Antibody Fv variants against a Sphingomonadales host attachment protein

The target is a Sphingomonadales protein annotated as required for attachment to host cells, and the sequence used here may be just one domain of it. The site combines several strands, neighbouring loops and the start of a helix, with a nonpolar patch bordered by charged and polar side chains.

Target sequence: MILPHKTEICVADGRKLLLLVNEGDTKFPDLQVIREEEQELRPDRELSSDRPGRSFQSVGARRSSYEETDFKQLAEDRFAVEVTEILKKRALSGKTDRLVIIAPPATLGEMRKHYHKEVSGRIVGEIAKEATNLPPDAIAAMVAAA

Starting Fv: VH: QVQLQESGPGLVKPSETLSLTCTVSGFTVSGWIWHWVRQAPGKGLEWLGVIGIGGRTSYNTPFTSRLTISVDTSKNQFSLKLSSVTAADTAVYYCARLSSWYLSHWGQGTLVTVSS VL: EIVLTQSPDFQSVTPKEKVTITCRASQSVSTILHWYQQKPDQSPKLLIKHASTLESGIPSRFSGSGSGTDFTLTINSLEAEDAATYYCQQYRSFPLTFGQGTKLEIK

Backbone model:
Amino acid sequence: MILPHKTEICVADGRKLLLLVNEGDTKFPDLQVIREEEQELRPDRELSSDRPGRSFQSVGARRSSYEETDFKQLAEDRFAVEVTEILKKRALSGKTDRLVIIAPPATLGEMRKHYHKEVSGRIVGEIAKEATNLPPDAIAAMVAAA
Amino acid sequence: QVQLQESGPGLVKPSETLSLTCTVSGFTVSGWIWHWVRQAPGKGLEWLGVIGIGGRTSYNTPFTSRLTISVDTSKNQFSLKLSSVTAADTAVYYCARLSSWYLSHWGQGTLVTVSS
Amino acid sequence: EIVLTQSPDFQSVTPKEKVTITCRASQSVSTILHWYQQKPDQSPKLLIKHASTLESGIPSRFSGSGSGTDFTLTINSLEAEDAATYYCQQYRSFPLTFGQGTKLEIK
């Protein structure tokens, strides 16, 4: 998959967005950050009981683990929606012409439920991989190989 | 808010394994990207490696055969193991959290001396 | 691997003066270059991200510029507390590399 000048790449996962633009060309990509977002998840104990003397012995381990999983998934789903809103605003304002999405399968699946038509019409490829830890050269290589 | 604290033995014998832990406060260790960086006394900063959200690692070339970075979600920690150490591995070791391609938060650092 | 060469290695400076530190990359890092400050016996602290973006909480006397291979950190009115070692760092490509450092001392 090629990266012409001004192609945008959305690299996302359940809590981080790196929105990139290629300021170079197809032969010599030059990926620049145009937007970054990070979501900080609160510890699940803020969602647990806040009253002294509650049954901390029998509930803590089992219920806390379950509640943390539910909170984490809901937060990641909401973040995927926020990412699609950022993409929508850029597409509707005419800033995005060609878009590549890189996200893990769960994030990508949730994002697909919420793409505005103007966003989906600009998507030229989707890569179901974690890439938020990769430097720009590795991201460009991943897209080229897809 | 995010607090990182390195811990481990300050003295390690040559040929043994250096083992350090970074304890994360204010956030869960899972879902973030973590680096190790070191600094020999009087020297500059040297990147050691990174562990990503899915547990993927990348190590600096000199360390690929000796370095292991891992995460323990139950203790909210990530760790460094460097095997077969020599005096050249004497350094202050730092853990750090990745933001958009920059290291936004650093631990205090812990000095590890490799000596007989 | 991308080598970052800082200049100068050391500079003795007078308070309120303008200080300029350069970082040269052996190959283009685009704008994926960051500046850290390290005071004696402290851990590094992020100052400038992506060549020119000031990190939250950093005084406005610090600024950064550059793209490609040539980068500059500027302190427009040096304060005594700015005595430290400054490092550039690239995240364009693995392995990540730092410059050798520039030590600033107060006269």

All structures and changes in binding described here are computational predictions, not experimental observations. Numbering runs sequentially along each chain and follows no antibody scheme. Antibody residues are marked heavy or light, and each step is compared with the parent sequence, meaning the best design so far.

1. Replacing heavy tryptophan 101 with serine, in CDR-H3, ranks far worse. The tryptophan lies against target Leu18, Leu20, Val33, Pro135 and Pro136 and hydrogen bonds to the backbone of target Leu134. The serine variant has no reliable pose, but so small a side chain presumably leaves this nonpolar patch uncovered.

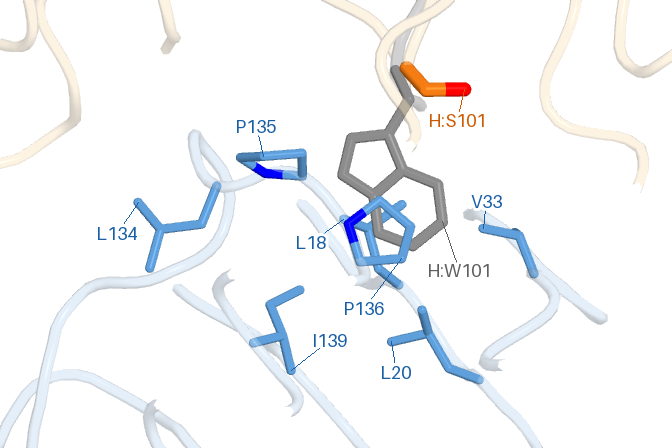
Heavy tryptophan 101 (gray) to serine (orange), with target residues in blue, including Leu18, Leu20, Val33 and Pro135. In every panel, a dashed line is a polar contact in that particular model; the description keeps to bonds found in a majority of the models.

2. Heavy leucine 98 to arginine, also in CDR-H3, ranks far worse than the parent sequence. Heavy Leu98 has a backbone hydrogen bond with target Lys16, while the variant cannot be placed with confidence. A plausible problem is putting a long, positively charged side chain near that lysine.

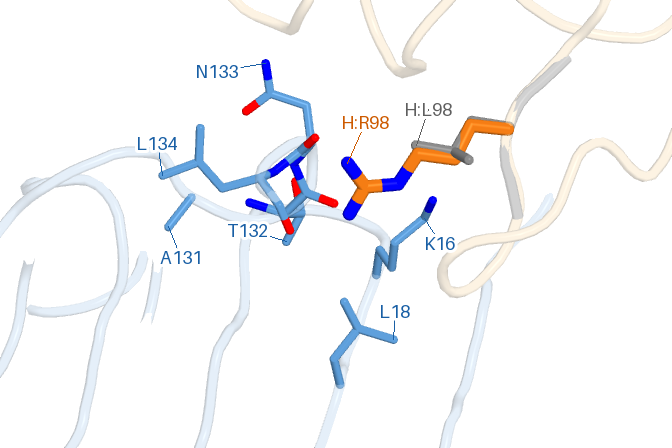
Heavy leucine 98 to arginine, overlaid on the parent's pose, with target Lys16, Leu18, Thr132 and Asn133.

3. Changing heavy serine 100 to aspartate gives a design that ranks far worse. This CDR-H3 serine sits against target Glu36 and hydrogen bonds to it. No dependable pose emerges for aspartate, which probably trades a hydrogen bond donor for repulsion between carboxylates.

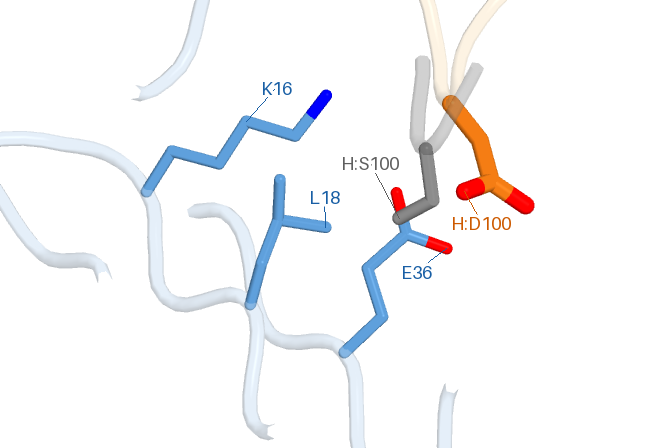
Heavy serine 100 to aspartate, with target Lys16, Leu18 and Glu36.

4. In CDR-L3, light serine 93 to leucine ranks far worse. The serine rests against target Asp137, at the start of the helix. The leucine's contacts are uncertain, though a larger, greasy side chain is likely a poor neighbour for a carboxylate that needs water or polar partners.

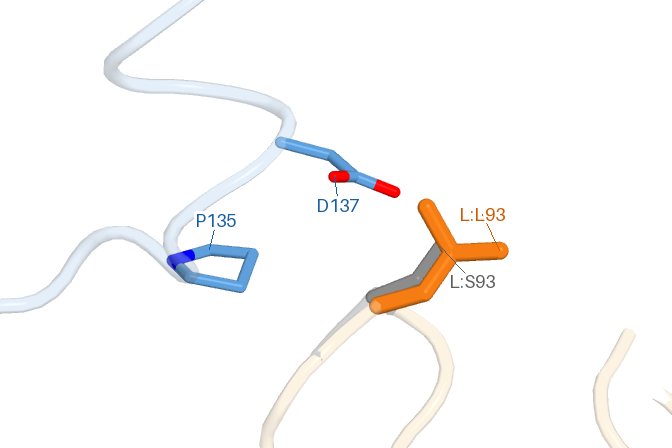
Light serine 93 to leucine, with target Pro135 and Asp137.

5. The replacement of heavy isoleucine 53 with histidine, in CDR-H2, ranks far worse. The isoleucine touches target Asp13 and has a backbone hydrogen bond with target Glu130. There is no trustworthy pose for the variant, so it is only an inference that a flat, polar ring fits between these loops less well than a branched aliphatic group.

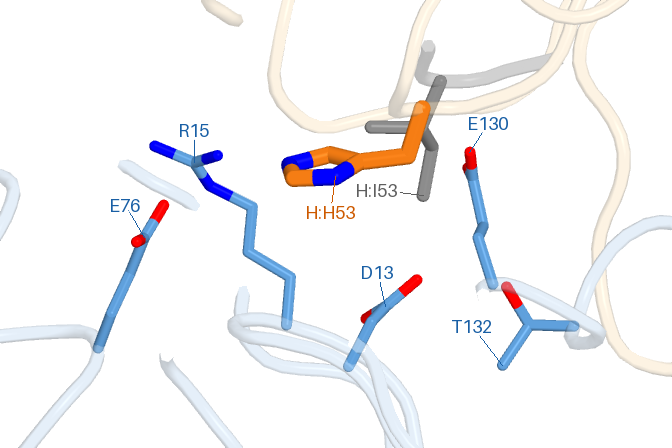
Heavy isoleucine 53 to histidine, with target Asp13, Arg15, Glu130 and Thr132.

6. Heavy tryptophan 101 to alanine ranks far worse. The binding pose again becomes uncertain, and a methyl group could hardly span the surface from target Leu18 to Pro136. Since alanine and serine both fare badly, the likely cause is the loss of the indole, with its broad face and hydrogen bond donor.

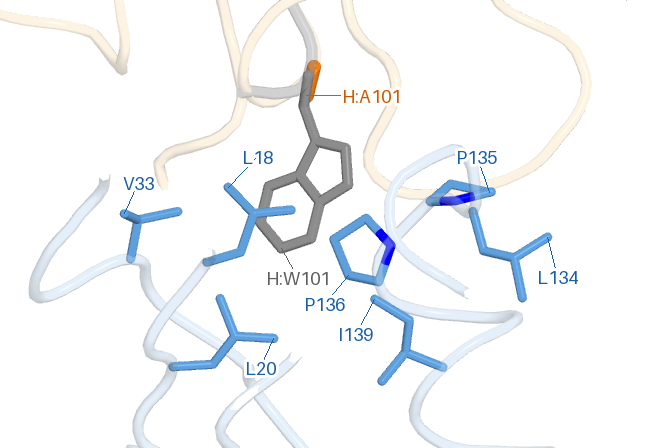
Heavy tryptophan 101 to alanine, overlaid on the parent's pose, with target Leu18, Leu20, Val33 and Pro136.

7. With light serine 30 changed to tyrosine, in CDR-L1, the design ranks worse. The serine hydrogen bonds to target Asp30 and Gln32, whereas the variant has no convincing placement. Tyrosine keeps a hydroxyl, but its bulky ring probably holds that group too far out for the same partners.

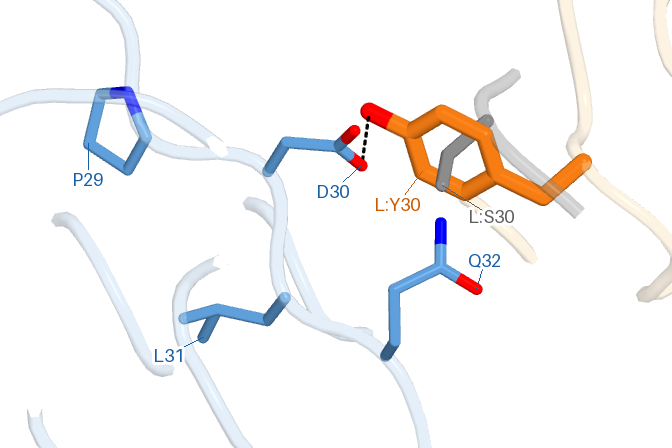
Light serine 30 to tyrosine, with target Pro29, Asp30, Leu31 and Gln32.

8. Light phenylalanine 94 to tyrosine, in CDR-L3, ranks far worse. The phenylalanine ring lies against target Pro135, a common pairing of aromatic and proline. The added hydroxyl may lack room or a polar partner, but without a reliable pose the contacts do not explain so large a drop.

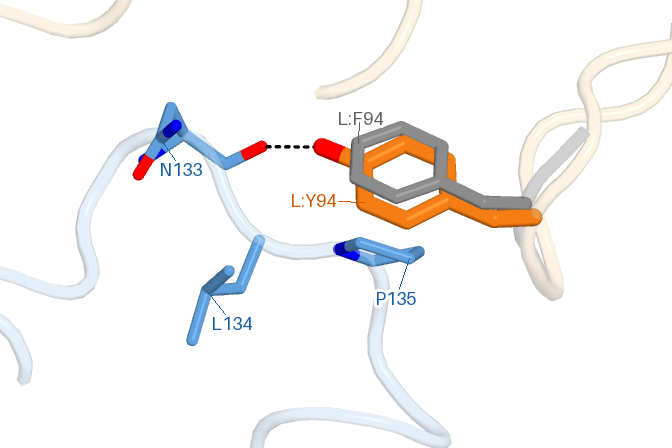
Light phenylalanine 94 to tyrosine, with target Asn133, Leu134 and Pro135.

9. Taking heavy isoleucine 53 to tyrosine ranks far worse, so the starting Fv remains the parent sequence. No well-defined arrangement replaces the isoleucine's contacts with target Asp13 and Glu130. Together with the histidine result, this suggests that aromatic rings are a poor shape for the position.

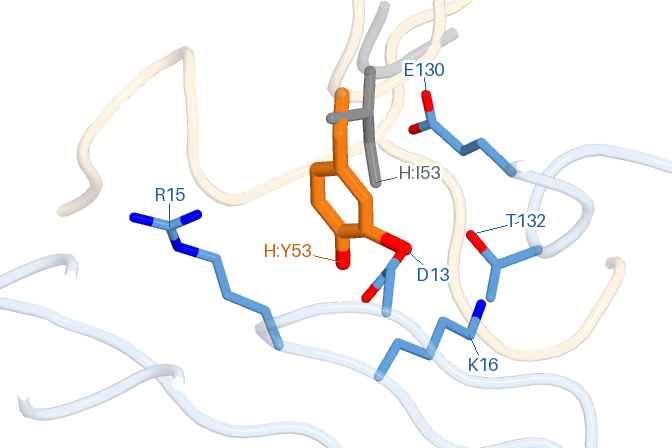
Heavy isoleucine 53 to tyrosine, with target Asp13, Arg15, Lys16 and Glu130.

10. Heavy arginine 56 to phenylalanine, in CDR-H2, ranks far better and becomes the parent sequence. The arginine only grazes target Glu130, while the phenylalanine settles against target Asn133 and Leu134. The gain plausibly comes from exchanging a flexible, underused charge for a ring that covers this loop.

The surroundings shift too. Heavy Ile53 leaves target Asp13 and moves its backbone hydrogen bond from target Glu130 to Asn133, and heavy Ile33 loses contact with that asparagine. Heavy Thr28 now reaches target Pro43, and heavy Tyr102 meets target Glu36.

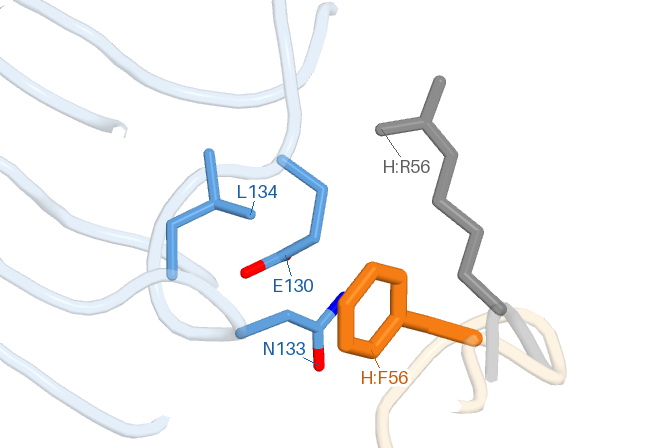
Heavy arginine 56 to phenylalanine, with target Glu130, Asn133 and Leu134.

11. Replacing light arginine 92 with tyrosine, in CDR-L3, ranks better and is carried forward. The arginine has a salt bridge with target Asp137 and a hydrogen bond to the backbone of target Pro29. Tyrosine gives these up, but keeps the backbone-to-backbone bond with target Asp137 and lies against both that residue and target Pro136.

Nearby, light Ser93 goes from touching target Asp137 to hydrogen bonding with it. Heavy Ser99 gains a backbone hydrogen bond with target Lys16, and heavy Thr28 leaves target Pro43. Ring packing at the helix start, with serine attending to the carboxylate, seems to outweigh the lost salt bridge.

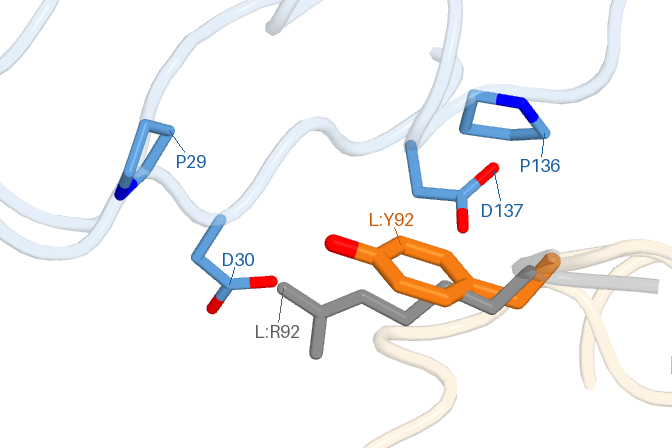
Light arginine 92 to tyrosine, with target Pro29, Pro136 and Asp137.

12. Heavy leucine 98 to glutamine ranks better and joins the parent sequence. The leucine by now only brushes target Lys16, and the glutamine makes equally faint contact with target Thr132, so direct contacts do not explain the gain.

The effect may be indirect, as heavy Gly31 takes over from heavy Ser99 in backbone hydrogen bonding with target Lys16, and heavy Ile53 gains packing against target Asn133. Unlike the arginine tried in the starting Fv, glutamine adds polarity without a positive charge.

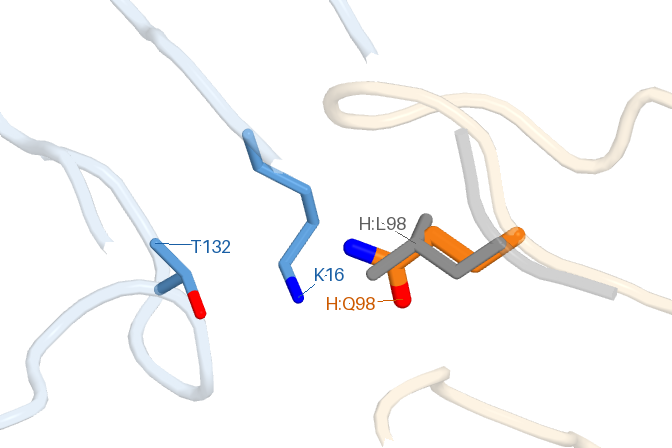
Heavy leucine 98 to glutamine, with target Lys16 and Thr132.

13. Changing heavy serine 100 to tryptophan ranks worse, and the serine stays. The tryptophan spreads over target Lys16, Leu17, Leu18, Glu36 and Thr132 and hydrogen bonds to the backbone of target Leu17 and Glu37. However, target Glu36 loses its hydrogen bonds from both heavy Ser100 and light His50. Covering a carboxylate while removing its partners probably costs more than the extra packing returns.

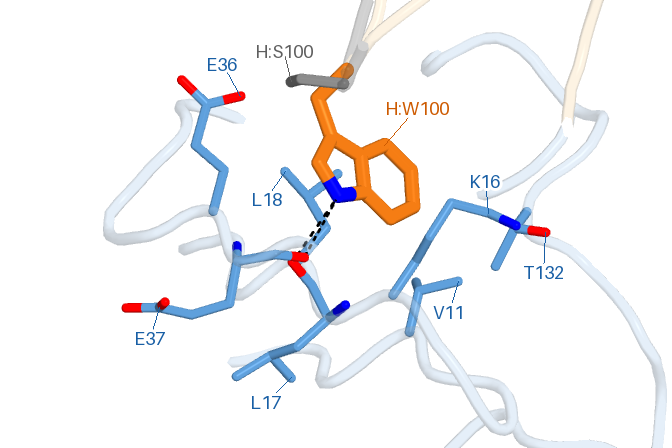
Heavy serine 100 to tryptophan, with target Lys16, Leu17, Leu18, Glu36 and Glu37.

14. In CDR-L1, light isoleucine 32 to arginine ranks far worse. Both side chains touch target Pro136, and arginine adds a hydrogen bond to the backbone of target Leu31, while light Ser30 loses its own bond to that backbone. Light Thr31 gains a hydrogen bond to target Gln32, but heavy Gly31 and heavy Trp32 lose contacts with target Lys16. The penalty may reflect those losses, along with the cost of burying a charge beside a proline.

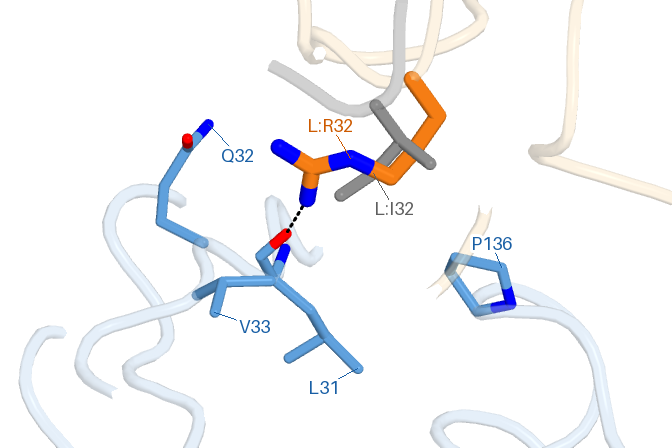
Light isoleucine 32 to arginine, with target Leu31, Gln32, Val33 and Pro136.

15. Light serine 30 to asparagine ranks about the same, and the parent sequence is kept. Asparagine preserves the hydrogen bond to the backbone of target Leu31 and rests against target Asp30 and Leu31, though the serine's hydrogen bond to the aspartate is gone. Set beside the tyrosine result, this suggests that the position accepts small polar residues.

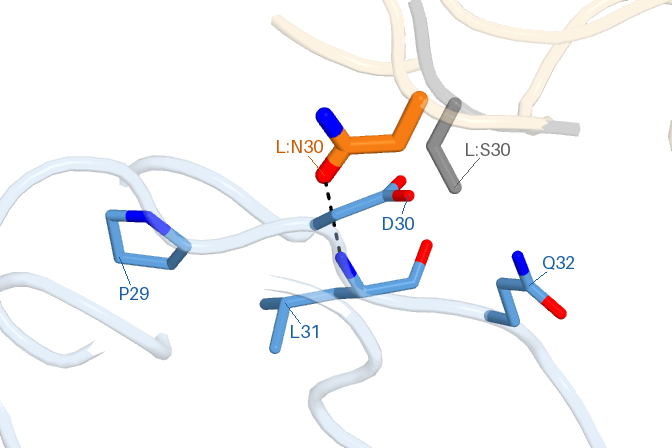
Light serine 30 to asparagine, with target Pro29, Asp30, Leu31 and Gln32.

The best design of the series is the one from step 12, combining heavy arginine 56 to phenylalanine, light arginine 92 to tyrosine and heavy leucine 98 to glutamine. It ranks far better than the starting Fv, and its interface is predicted with confidence.

Final Fv: VH: QVQLQESGPGLVKPSETLSLTCTVSGFTVSGWIWHWVRQAPGKGLEWLGVIGIGGFTSYNTPFTSRLTISVDTSKNQFSLKLSSVTAADTAVYYCARQSSWYLSHWGQGTLVTVSS VL: EIVLTQSPDFQSVTPKEKVTITCRASQSVSTILHWYQQKPDQSPKLLIKHASTLESGIPSRFSGSGSGTDFTLTINSLEAEDAATYYCQQYYSFPLTFGQGTKLEIK

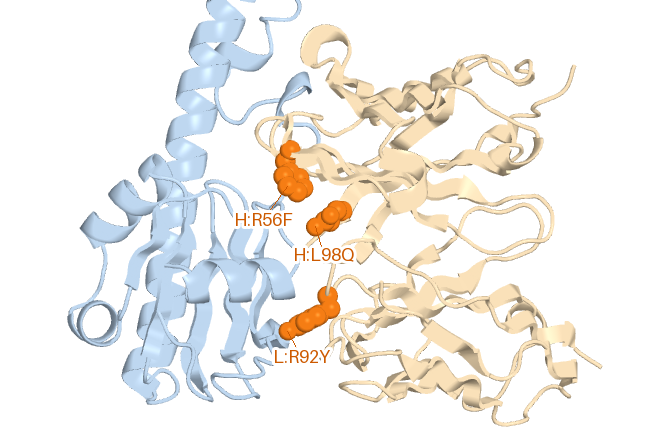
The whole final complex, with the target pale blue, the antibody pale orange and the side chains that differ from the start as orange spheres.

For this target, the predictions favor aromatic cover on the nonpolar surfaces. Heavy 101 wants tryptophan over target Leu18, Leu20, Val33 and the adjacent prolines. Around it, the preferred residues are phenylalanine at heavy 56 against target Asn133 and Leu134, phenylalanine at light 94 against target Pro135, and tyrosine at light 92 against target Pro136. Isoleucine is preferred at heavy 53 and light 32, and neutral glutamine at heavy 98.

At the acidic border, the predictions favor small hydrogen bond donors: serine at heavy 100 for target Glu36, serine at light 93 for target Asp137, and serine or asparagine at light 30 near target Asp30. Heavy Arg97 and heavy Ser99 engage target Glu38 in the model, though neither is varied here.

The changes to avoid are shrinking heavy 101, putting arginine at heavy 98 or light 32, placing an acid beside target Glu36, and adding a hydroxyl to light Phe94. Rings at heavy 53 and bulky side chains in place of those border serines also rank worse, even when, as at heavy 100, they touch more of the target.